Antibody Fv variants against a Proteus antibiotic biosynthesis monooxygenase

The binder covered a mostly helical surface of the antibiotic biosynthesis monooxygenase from Proteus, where charged side chains surrounded nonpolar ones, and extended onto a neighboring loop and strand. All complexes described here were modeled, and every binding outcome is a prediction from those models, not a measurement.

Target sequence: MIKVIAEDFIKSGSIETVLPLYQELVKASQQEALCISYDLFVDEKDPGHFIFIESWPNKEALDIHCNSEHFRRIIPMIKQYTKAESKITLVNSVFDKNID

Starting Fv: VH: EVQLVESGGGLVQPGGSLRLSCAASGFTFSWFYMNWVRQAPGKGLEWVGEIFNGSSLTTTHYAESVKGRFTISRDDSKNSLYLQMNSLKTEDTAVYYCARLIFGEPIDDDLGTGFDPWGQGTTVTVSS VL: DIVMTQTPLSLSVTPGQPASISCKSSQSLLSASGYTYLNWVLQKPGQSPQRLIYEVSNRASGVPDRFSGSGSGTDFTLKISRVEAEDVGVYYCMQTLGLATFGQGTKLEIK

Predicted structure:
Amino acid sequence: MIKVIAEDFIKSGSIETVLPLYQELVKASQQEALCISYDLFVDEKDPGHFIFIESWPNKEALDIHCNSEHFRRIIPMIKQYTKAESKITLVNSVFDKNID
Amino acid sequence: EVQLVESGGGLVQPGGSLRLSCAASGFTFSWFYMNWVRQAPGKGLEWVGEIFNGSSLTTTHYAESVKGRFTISRDDSKNSLYLQMNSLKTEDTAVYYCARLIFGEPIDDDLGTGFDPWGQGTTVTVSS
Amino acid sequence: DIVMTQTPLSLSVTPGQPASISCKSSQSLLSASGYTYLNWVLQKPGQSPQRLIYEVSNRASGVPDRFSGSGSGTDFTLKISRVEAEDVGVYYCMQTLGLATFGQGTKLEIK
């Protein structure tokens, strides 16, 4: 299982513009057959700091997600409203060993 | 003017390597997927691969015919797209085009969909 | 991969007469978002390819209104109502729903 933390940093004047795009992205990503979970959060102290927490069974599922129409269309649209480069971190559980 | 200009083509022997460049101008390069497309002499268009710098992760995809031999890269600060071609074969002989992929409109622009613009192409000849 | 199939592969047309090119895809090009990712590309002799029609039926800038696109799902058509000498070249349909693929091309010639 692959767990992904993806962080976007949105210009303060653009938050209302990106919310519908994020909503569409989340809904479509959750409908992917291989998506375990796909959820978007916002930093309590920074309304422009959006945090995706995603779970995928393997690298192939993540590659399929990145090749999807919704990802390929929406991610470039959101990028136009960012104030800093996004951060992606692939993480593992410290205490719960996953089966590959 | 929105423009793409390829360079770096030439004559190379089988097994050799060559690096193509595509210089972009007139648009915000970092917002778009960029693609390489090739055309063998007297043949149709064949997609080679695509690249996008989304976040700290770059997404690349390749045609099966070039996977493992070709590498697409980009430098958004230089508005430049690259194709590194290794282990070249005679069937890689073609005119190579770069193209900008448009998926859907930005809210304020109707750019449409598909590949626009295309570059003028650069010729790669692989022969003994 | 989404396979794109064009017919005919060659057309010879008397100037002023209509021309029609068919394109079929191996799967629907309609996305869940409502876009149909079917485009037409023209390559004139000695030139690079250029976008002709995007999203089934929208003419790119500078394309005369004698060119029209239609279709849905998996079946698409490019029509030229009155062929002119400047229309010679190779016409490709292509899809961008997934990783891009092209039809074989249709060469248009003047009789």
């Amino acid at each position: 299982m692959i767990k992904v933390i993806a962080e976007d940093f949105i210009k303060s004047g653009s938050i209302e513009t990106v919310l519908p795009l994020y909503q569409e992205l989340v809904k479509a990503s959750q409908q992917e057959a291989l998506c375990i979970s796909y959820d978007l959060f916002v930093d309590e102290k920074d309304p422009g700091h959006f945090i995706f927490i995603e779970s995928w069974p393997n690298k192939e599922a993540l590659d399929i997600h990145c090749n999807s129409e919704h990802f390929r269309r929406i991610i470039p649209m959101i990028k136009q409203y960012t104030k800093a480069e996004s951060k992606i971190t692939l993480v593992n559980s410290v205490f719960d060993k996953n089966i590959d | 003017e929105v423009q793409l200009v390829e360079s770096g083509g030439g004559l190379v022997q089988p097994g050799g390597s060559l690096r193509l460049s595509c210089a972009a101008s007139g648009f915000t390069f970092s917002w778009f997927y960029m693609n390489w497309v090739r055309q063998a002499p007297g043949k149709g268009l064949e997609w080679v691969g695509e690249i996008f710098n989304g976040s700290s992760l770059t997404t690349t995809h390749y045609a099966e015919s070039v996977k493992g031999r070709f590498t697409i890269s980009r430098d958004d600060s230089k508005n430049s797209l690259y194709l590194q071609m290794n282990s070249l074969k005679t069937e890689d002989t073609a005119v190579y085009y770069c193209a900008r992929l448009i998926f859907g409109e930005p809210i304020d622009d109707d750019l449409g969909t598909g590949f626009d613009p295309w570059g003028q192409g650069t010729t790669v000849t692989v022969s003994s | 991969d989404i396979v794109m199939t064009q017919t005919p592969l060659s057309l010879s047309v008397t100037p002023g007469q209509p021309a029609s090119i068919s394109c079929k895809s191996s799967q629907s090009l309609l996305s869940a978002s409502g876009y149909t990712y079917l485009n037409w590309v023209l390559q004139k002799p000695g030139q690079s390819p250029q976008r002709l029609i995007y999203e089934v039926s929208n003419r790119a800038s500078g394309v005369p209104d004698r060119f029209s696109g239609s279709g849905s799902g998996t079946d698409f058509t490019l029509k030229i109502s009155r062929v002119e000498a400047e229309d010679v070249g190779v016409y490709y349909c292509m899809q961008t729903l997934g990783l891009a693929t092209f039809g074989q091309g249709t060469k248009l010639e003047i009789k």

Numbering runs sequentially along each chain. At the start, target Arg72 formed a salt bridge with VH Glu50 and lay against VH Tyr33 and Phe103. Target Pro76 met VH Tyr33 and Phe52, while VH Ser56 and Leu57 reached target Ile88. CDR-L1 of VL covered target Glu69 and Arg73. This design served as the current lead when the rounds began.

Round 1 combined VH E50K with VL S31K, and computed binding went down sharply. VH Glu50 had paired with target Arg72, and VL Ser31 had rested against target Glu69. The variant could not be placed reliably, so its contacts were unknown. A positive lysine facing an arginine was a plausible cause, although neither replacement was tested alone. Both were dropped.

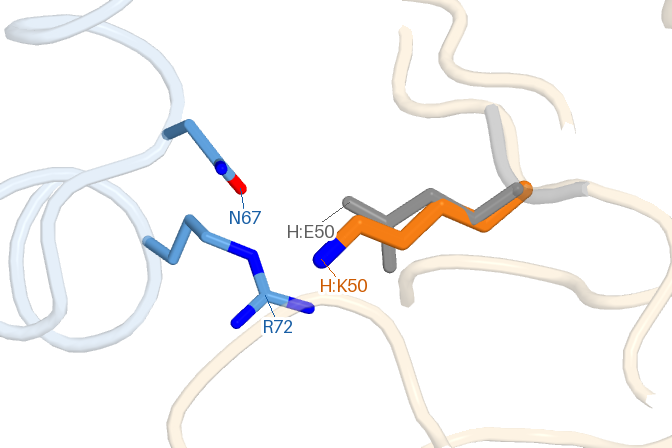
VH E50K is overlaid on the earlier pose, with the old side chain gray, the new one orange, and target Asn67 and Arg72 blue. Here and below, any dashes link polar atoms that lie close in one sampled model; the discussion ignores those that don't recur across predictions.

In round 2, VH Y33L and VH F52K together were predicted to be severely damaging. Both original rings had touched target Pro76, and the tyrosine also lay along target Arg72. No dependable model of the new complex emerged. Aromatic faces suit proline and arginine, so losing them while adding positive charge near a basic helix probably hurt. The current lead was unchanged.

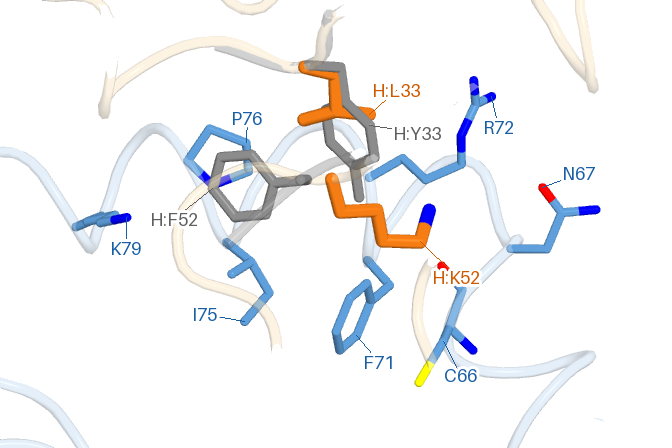
VH Y33L and F52K are overlaid on the earlier pose near target Arg72, Ile75, Pro76 and Lys79.

Round 3 introduced VH G54Y, and computed binding went up by a large margin. The glycine in CDR-H2 had only grazed target Ile75 and Lys79. Tyrosine settled against target Phe71, Ile75, Ser86 and Ile88 and hydrogen-bonded to target Asp8. Elsewhere, VH Ser55 gained a hydrogen bond to the backbone of target Ser86, and VH Pro106 and Ile107 reached target Gln80 and Thr17, respectively. The ring appeared to fill a largely nonpolar hollow between helix and strand. This variant became the current lead.

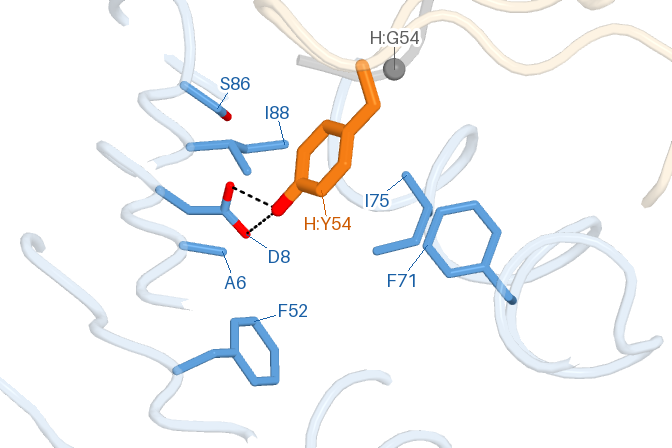
VH G54Y is shown among target Asp8, Phe71, Ile75, Ser86 and Ile88.

Round 4 paired VH S30D with VL L99F, which left computed binding about level. VH residue 30 kept its hydrogen bond to target Lys79, as expected for a bond made through the backbone. VL Phe99 leaned on target Asn67, which leucine had scarcely reached, while VH Ser55 lost contact with target Ile88 and VH Ile107 lost its backbone bond to target Tyr81. Neither replacement was kept.

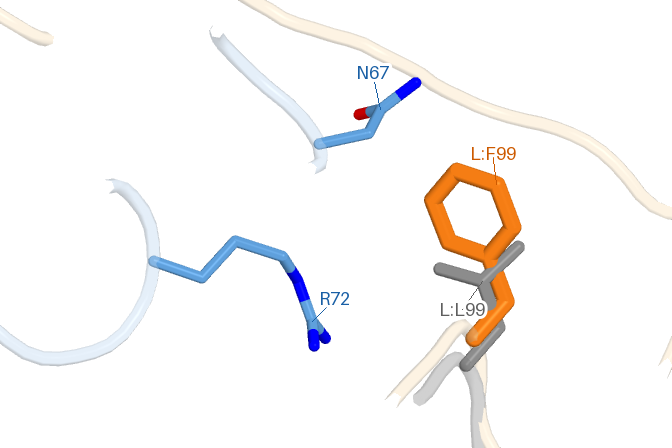
VL L99F is shown beside target Asn67 and Arg72.

VH W31F, in round 5, was predicted to be tolerated, with no real gain. Phenylalanine in CDR-H1 lay against target Lys79 and Gln80 just as tryptophan had, suggesting that the smaller ring covered enough of these long side chains. The current lead retained tryptophan.

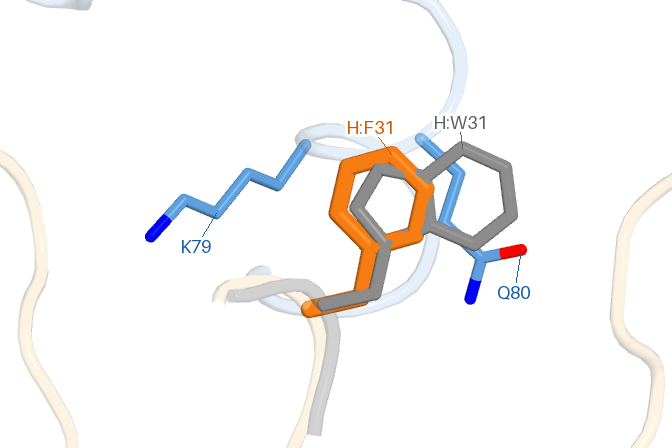
VH W31F is shown with target Lys79 and Gln80.

With VH F52M in round 6, computed binding went down. The CDR-H2 phenylalanine had spanned target Ile75, Pro76 and Lys79, whereas methionine held only the lysine. VH Ile107 also lost its contact with target Thr17 and its bond to target Tyr81, and VL Leu97 lost its backbone bond to target Arg72. A flexible chain seemed a poor substitute for a broad ring on this nonpolar patch, and phenylalanine stayed.

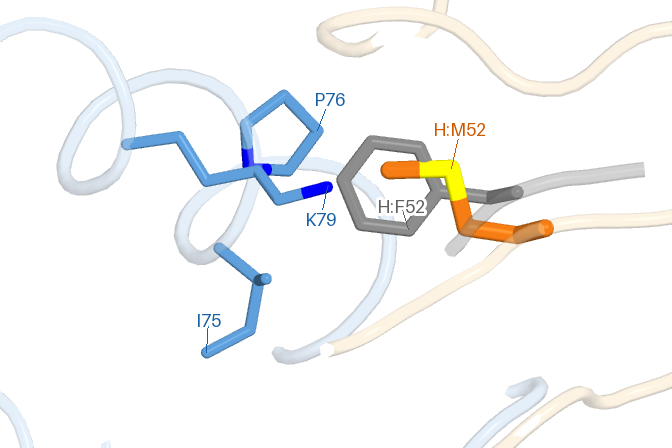
VH F52M is shown against target Ile75, Pro76 and Lys79.

Round 7 tested VH S55N, which was predicted to be damaging. Serine had touched target Ser86 and Ile88 and bonded to the Ser86 backbone. Asparagine kept that bond, added one to the Ser86 side chain and reached target Glu85, but left Ile88. Its neighbor VH Tyr54 lost target Phe71 while gaining contact with target Lys79 and a bond to Ser86. The larger residue may have disturbed the tyrosine's seating by more than the added hydrogen bonding could repay. It was not adopted.

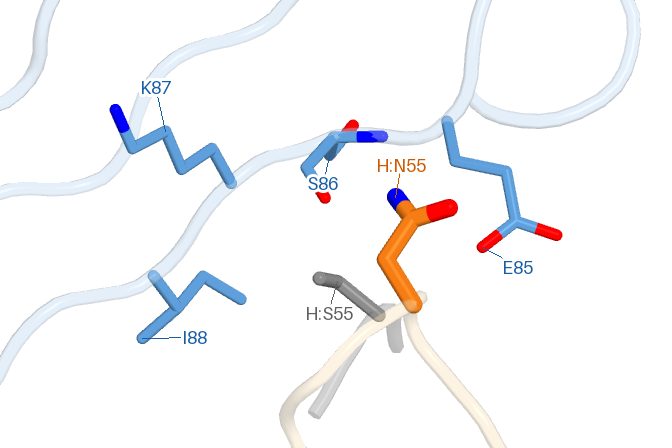
VH S55N is shown along target Glu85, Ser86, Lys87 and Ile88.

After VH Y54H in round 8, computed binding was essentially unchanged. Histidine still lay against target Ile75 and Ile88, without tyrosine's bond to target Asp8 or its packing with Phe71 and Ser86. VH Ile107 picked up target Leu21, and VL Leu97 and Gly98 lost backbone bonds to target Arg72. Set beside the glycine result, this suggested that a ring against the isoleucines mattered more than the hydrogen bond. Tyrosine remained in the current lead.

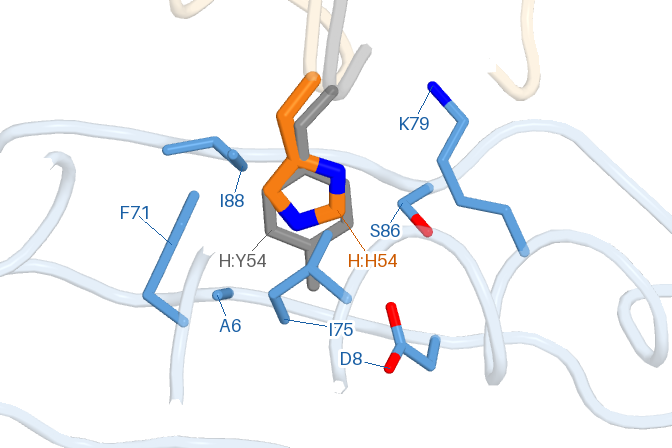
VH Y54H is shown among target Asp8, Phe71, Ile75, Ser86 and Ile88.

Round 9 brought VH P106F, a replacement predicted to be advantageous. Proline in CDR-H3 had rested only on target Gln80, and phenylalanine extended to target Pro76 as well. The backbones of VH Glu105 and Ile107 formed hydrogen bonds to target Gln80, and VH Phe52 reached target Phe71, although VH Ile107 gave up its contact with target Thr17 and its bond to Tyr81. Fuller coverage of the helix probably outweighed the losses. The variant became the current lead.

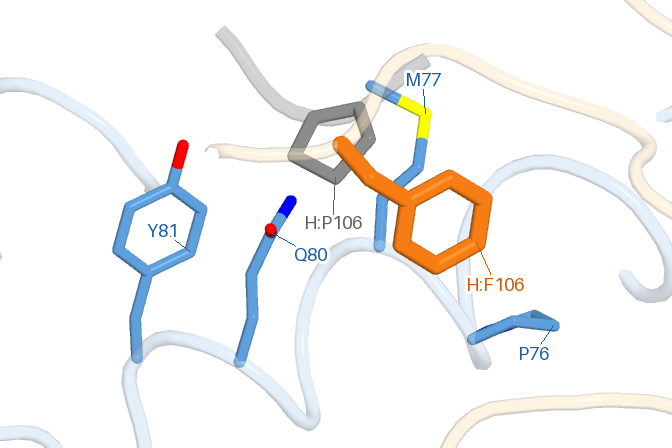
VH P106F is shown near target Pro76, Met77, Gln80 and Tyr81.

VH S55G and VH F103L came together in round 10, and computed binding went up. Glycine surrendered serine's bond to target Ser86 and only skimmed that loop. Leucine stayed against target Arg72 and Arg73 but lacked phenylalanine's contact with target Glu69. Meanwhile, VH Tyr54 gained packing against target Asp8, and VH Phe106 against target Met77. The smaller residues may have let those rings settle, though the gain could not be assigned to either replacement. Both entered the current lead.

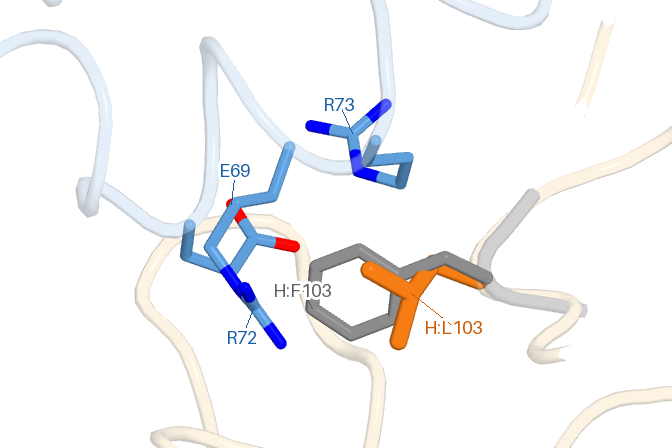
VH F103L is shown with target Glu69, Arg72 and Arg73.

In round 11, VL G98W made no appreciable difference to computed binding. The CDR-L3 glycine had been at the fringe of target Arg72, and tryptophan lay against target Asn67 instead. Hydrogen bonds appeared from the VH Glu105 backbone to target Gln80 and from VL Ser33 to target Arg73. These added contacts did not explain the flat result, and the replacement was set aside.

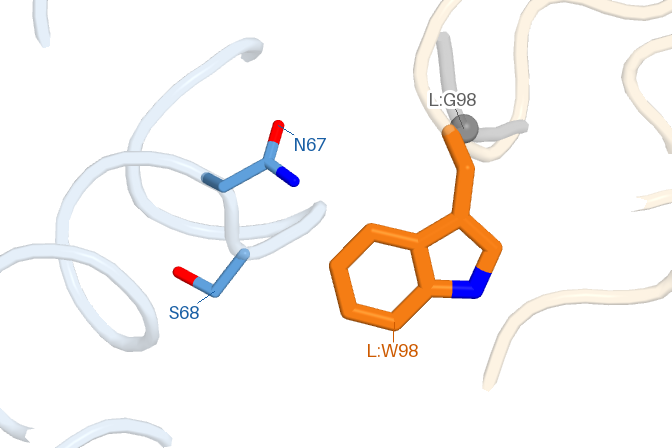
VL G98W is shown beside target Asn67 and Ser68.

Round 12 tried VL G98Y, and computed binding again held steady. Tyrosine merely brushed target Asn67 and Arg72, little more than glycine had done, and the same hydrogen bonds appeared elsewhere as with tryptophan. The position seemed to have room for a ring but little use for one. Glycine was retained.

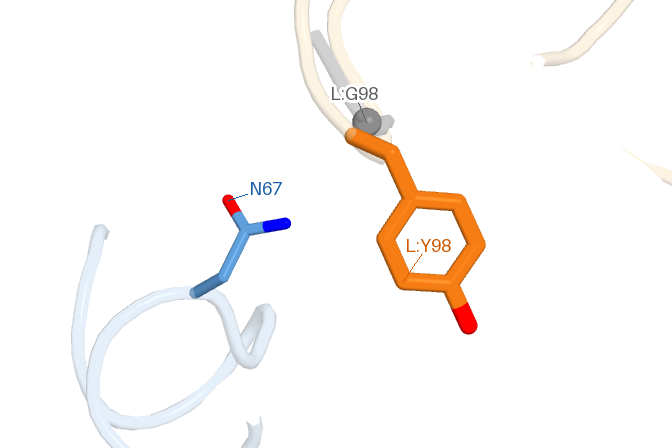
VL G98Y is shown near target Asn67.

The round 13 pair, VH W31F and VH I107D, was predicted to be tolerated without benefit. Phenylalanine again preserved the contacts with target Lys79 and Gln80. Aspartate kept isoleucine's backbone bond to target Gln80 and its contact with target Tyr81, adding a hydrogen bond to the latter. That polar gain may have been offset by the cost of drawing a charge out of water. The current lead stood.

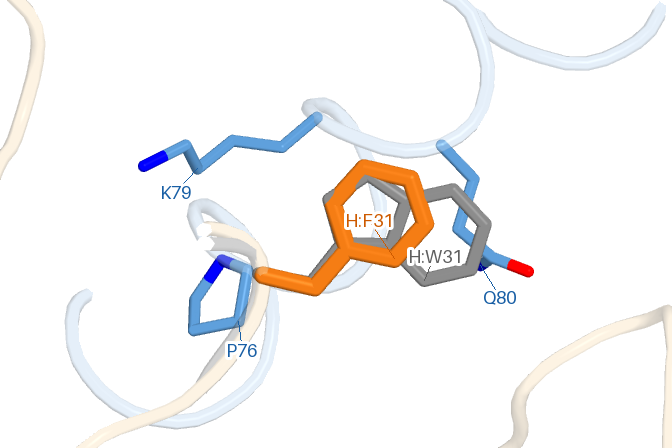
VH W31F is shown with target Pro76, Lys79 and Gln80.

Round 14 made the replacement VH E105D, and computed binding stayed about the same. Either acid in this CDR-H3 position made only glancing contact with target Met77 and Gln80, so shortening the side chain probably removed little. VL Ser33 gained a bond to target Arg73, but the variant was not carried forward.

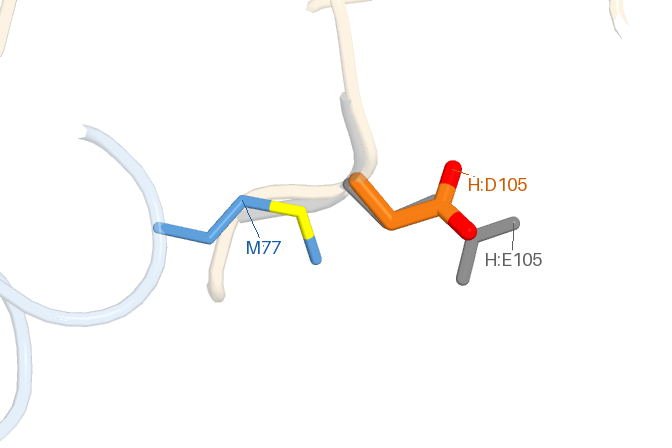
VH E105D is shown beside target Met77.

In round 15, VL Y35L with VL L99D was predicted to be neutral. VL Tyr35 had lain against target Arg73, which leucine hardly reached. VL Leu99 had been marginal to target Asn67 and Arg72, and aspartate made no lasting contact. New backbone bonds from VL Thr96 and Leu97 to target Arg72 may have compensated. Neither replacement was kept.

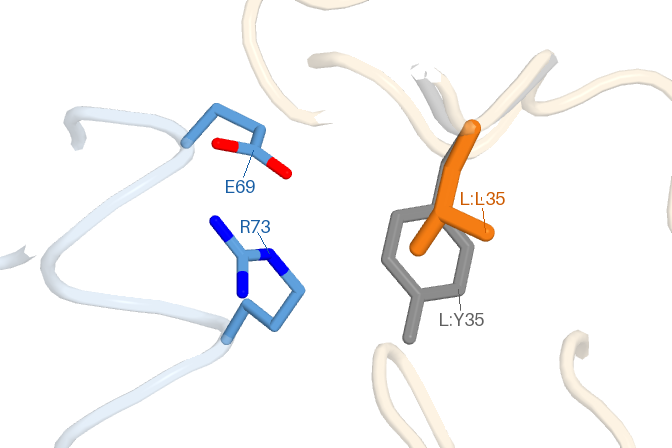
VL Y35L is shown with target Glu69 and Arg73.

The best design overall was the lead from round 10, carrying VH G54Y, S55G, F103L and P106F with VL unchanged. Its computed binding was far above that of the start, and its interface was modeled with confidence.

Final Fv: VH: EVQLVESGGGLVQPGGSLRLSCAASGFTFSWFYMNWVRQAPGKGLEWVGEIFNYGSLTTTHYAESVKGRFTISRDDSKNSLYLQMNSLKTEDTAVYYCARLILGEFIDDDLGTGFDPWGQGTTVTVSS VL: DIVMTQTPLSLSVTPGQPASISCKSSQSLLSASGYTYLNWVLQKPGQSPQRLIYEVSNRASGVPDRFSGSGSGTDFTLKISRVEAEDVGVYYCMQTLGLATFGQGTKLEIK

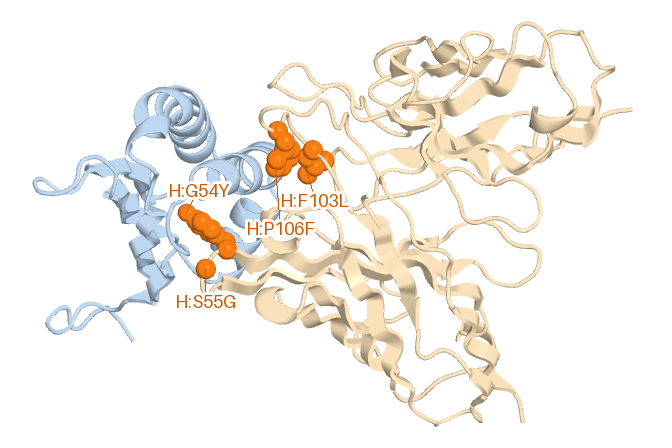
The whole final complex is shown with the target pale blue, the binder pale orange, and side chains that differ from the start as orange spheres.

Taken together, the predictions favored VH rings over the target's nonpolar patches: tyrosine or histidine at VH 54 against target Ile75 and Ile88, phenylalanine at VH 52 across target Ile75, Pro76 and Lys79, and phenylalanine at VH 106 over target Pro76, Met77 and Gln80. They also favored keeping acidic VH Glu50 and aromatic VH Tyr33 at target Arg72, and combining glycine at VH 55 with leucine at VH 103, although that evidence came from paired replacements. VH 30, 31, 105 and 107 and VL 35, 98 and 99 accepted the alternatives tried without gain. The choices to avoid, as predicted, were lysine facing the basic helix, loss of the rings around target Pro76, an empty site at VH 54, and the larger asparagine beside it at VH 55.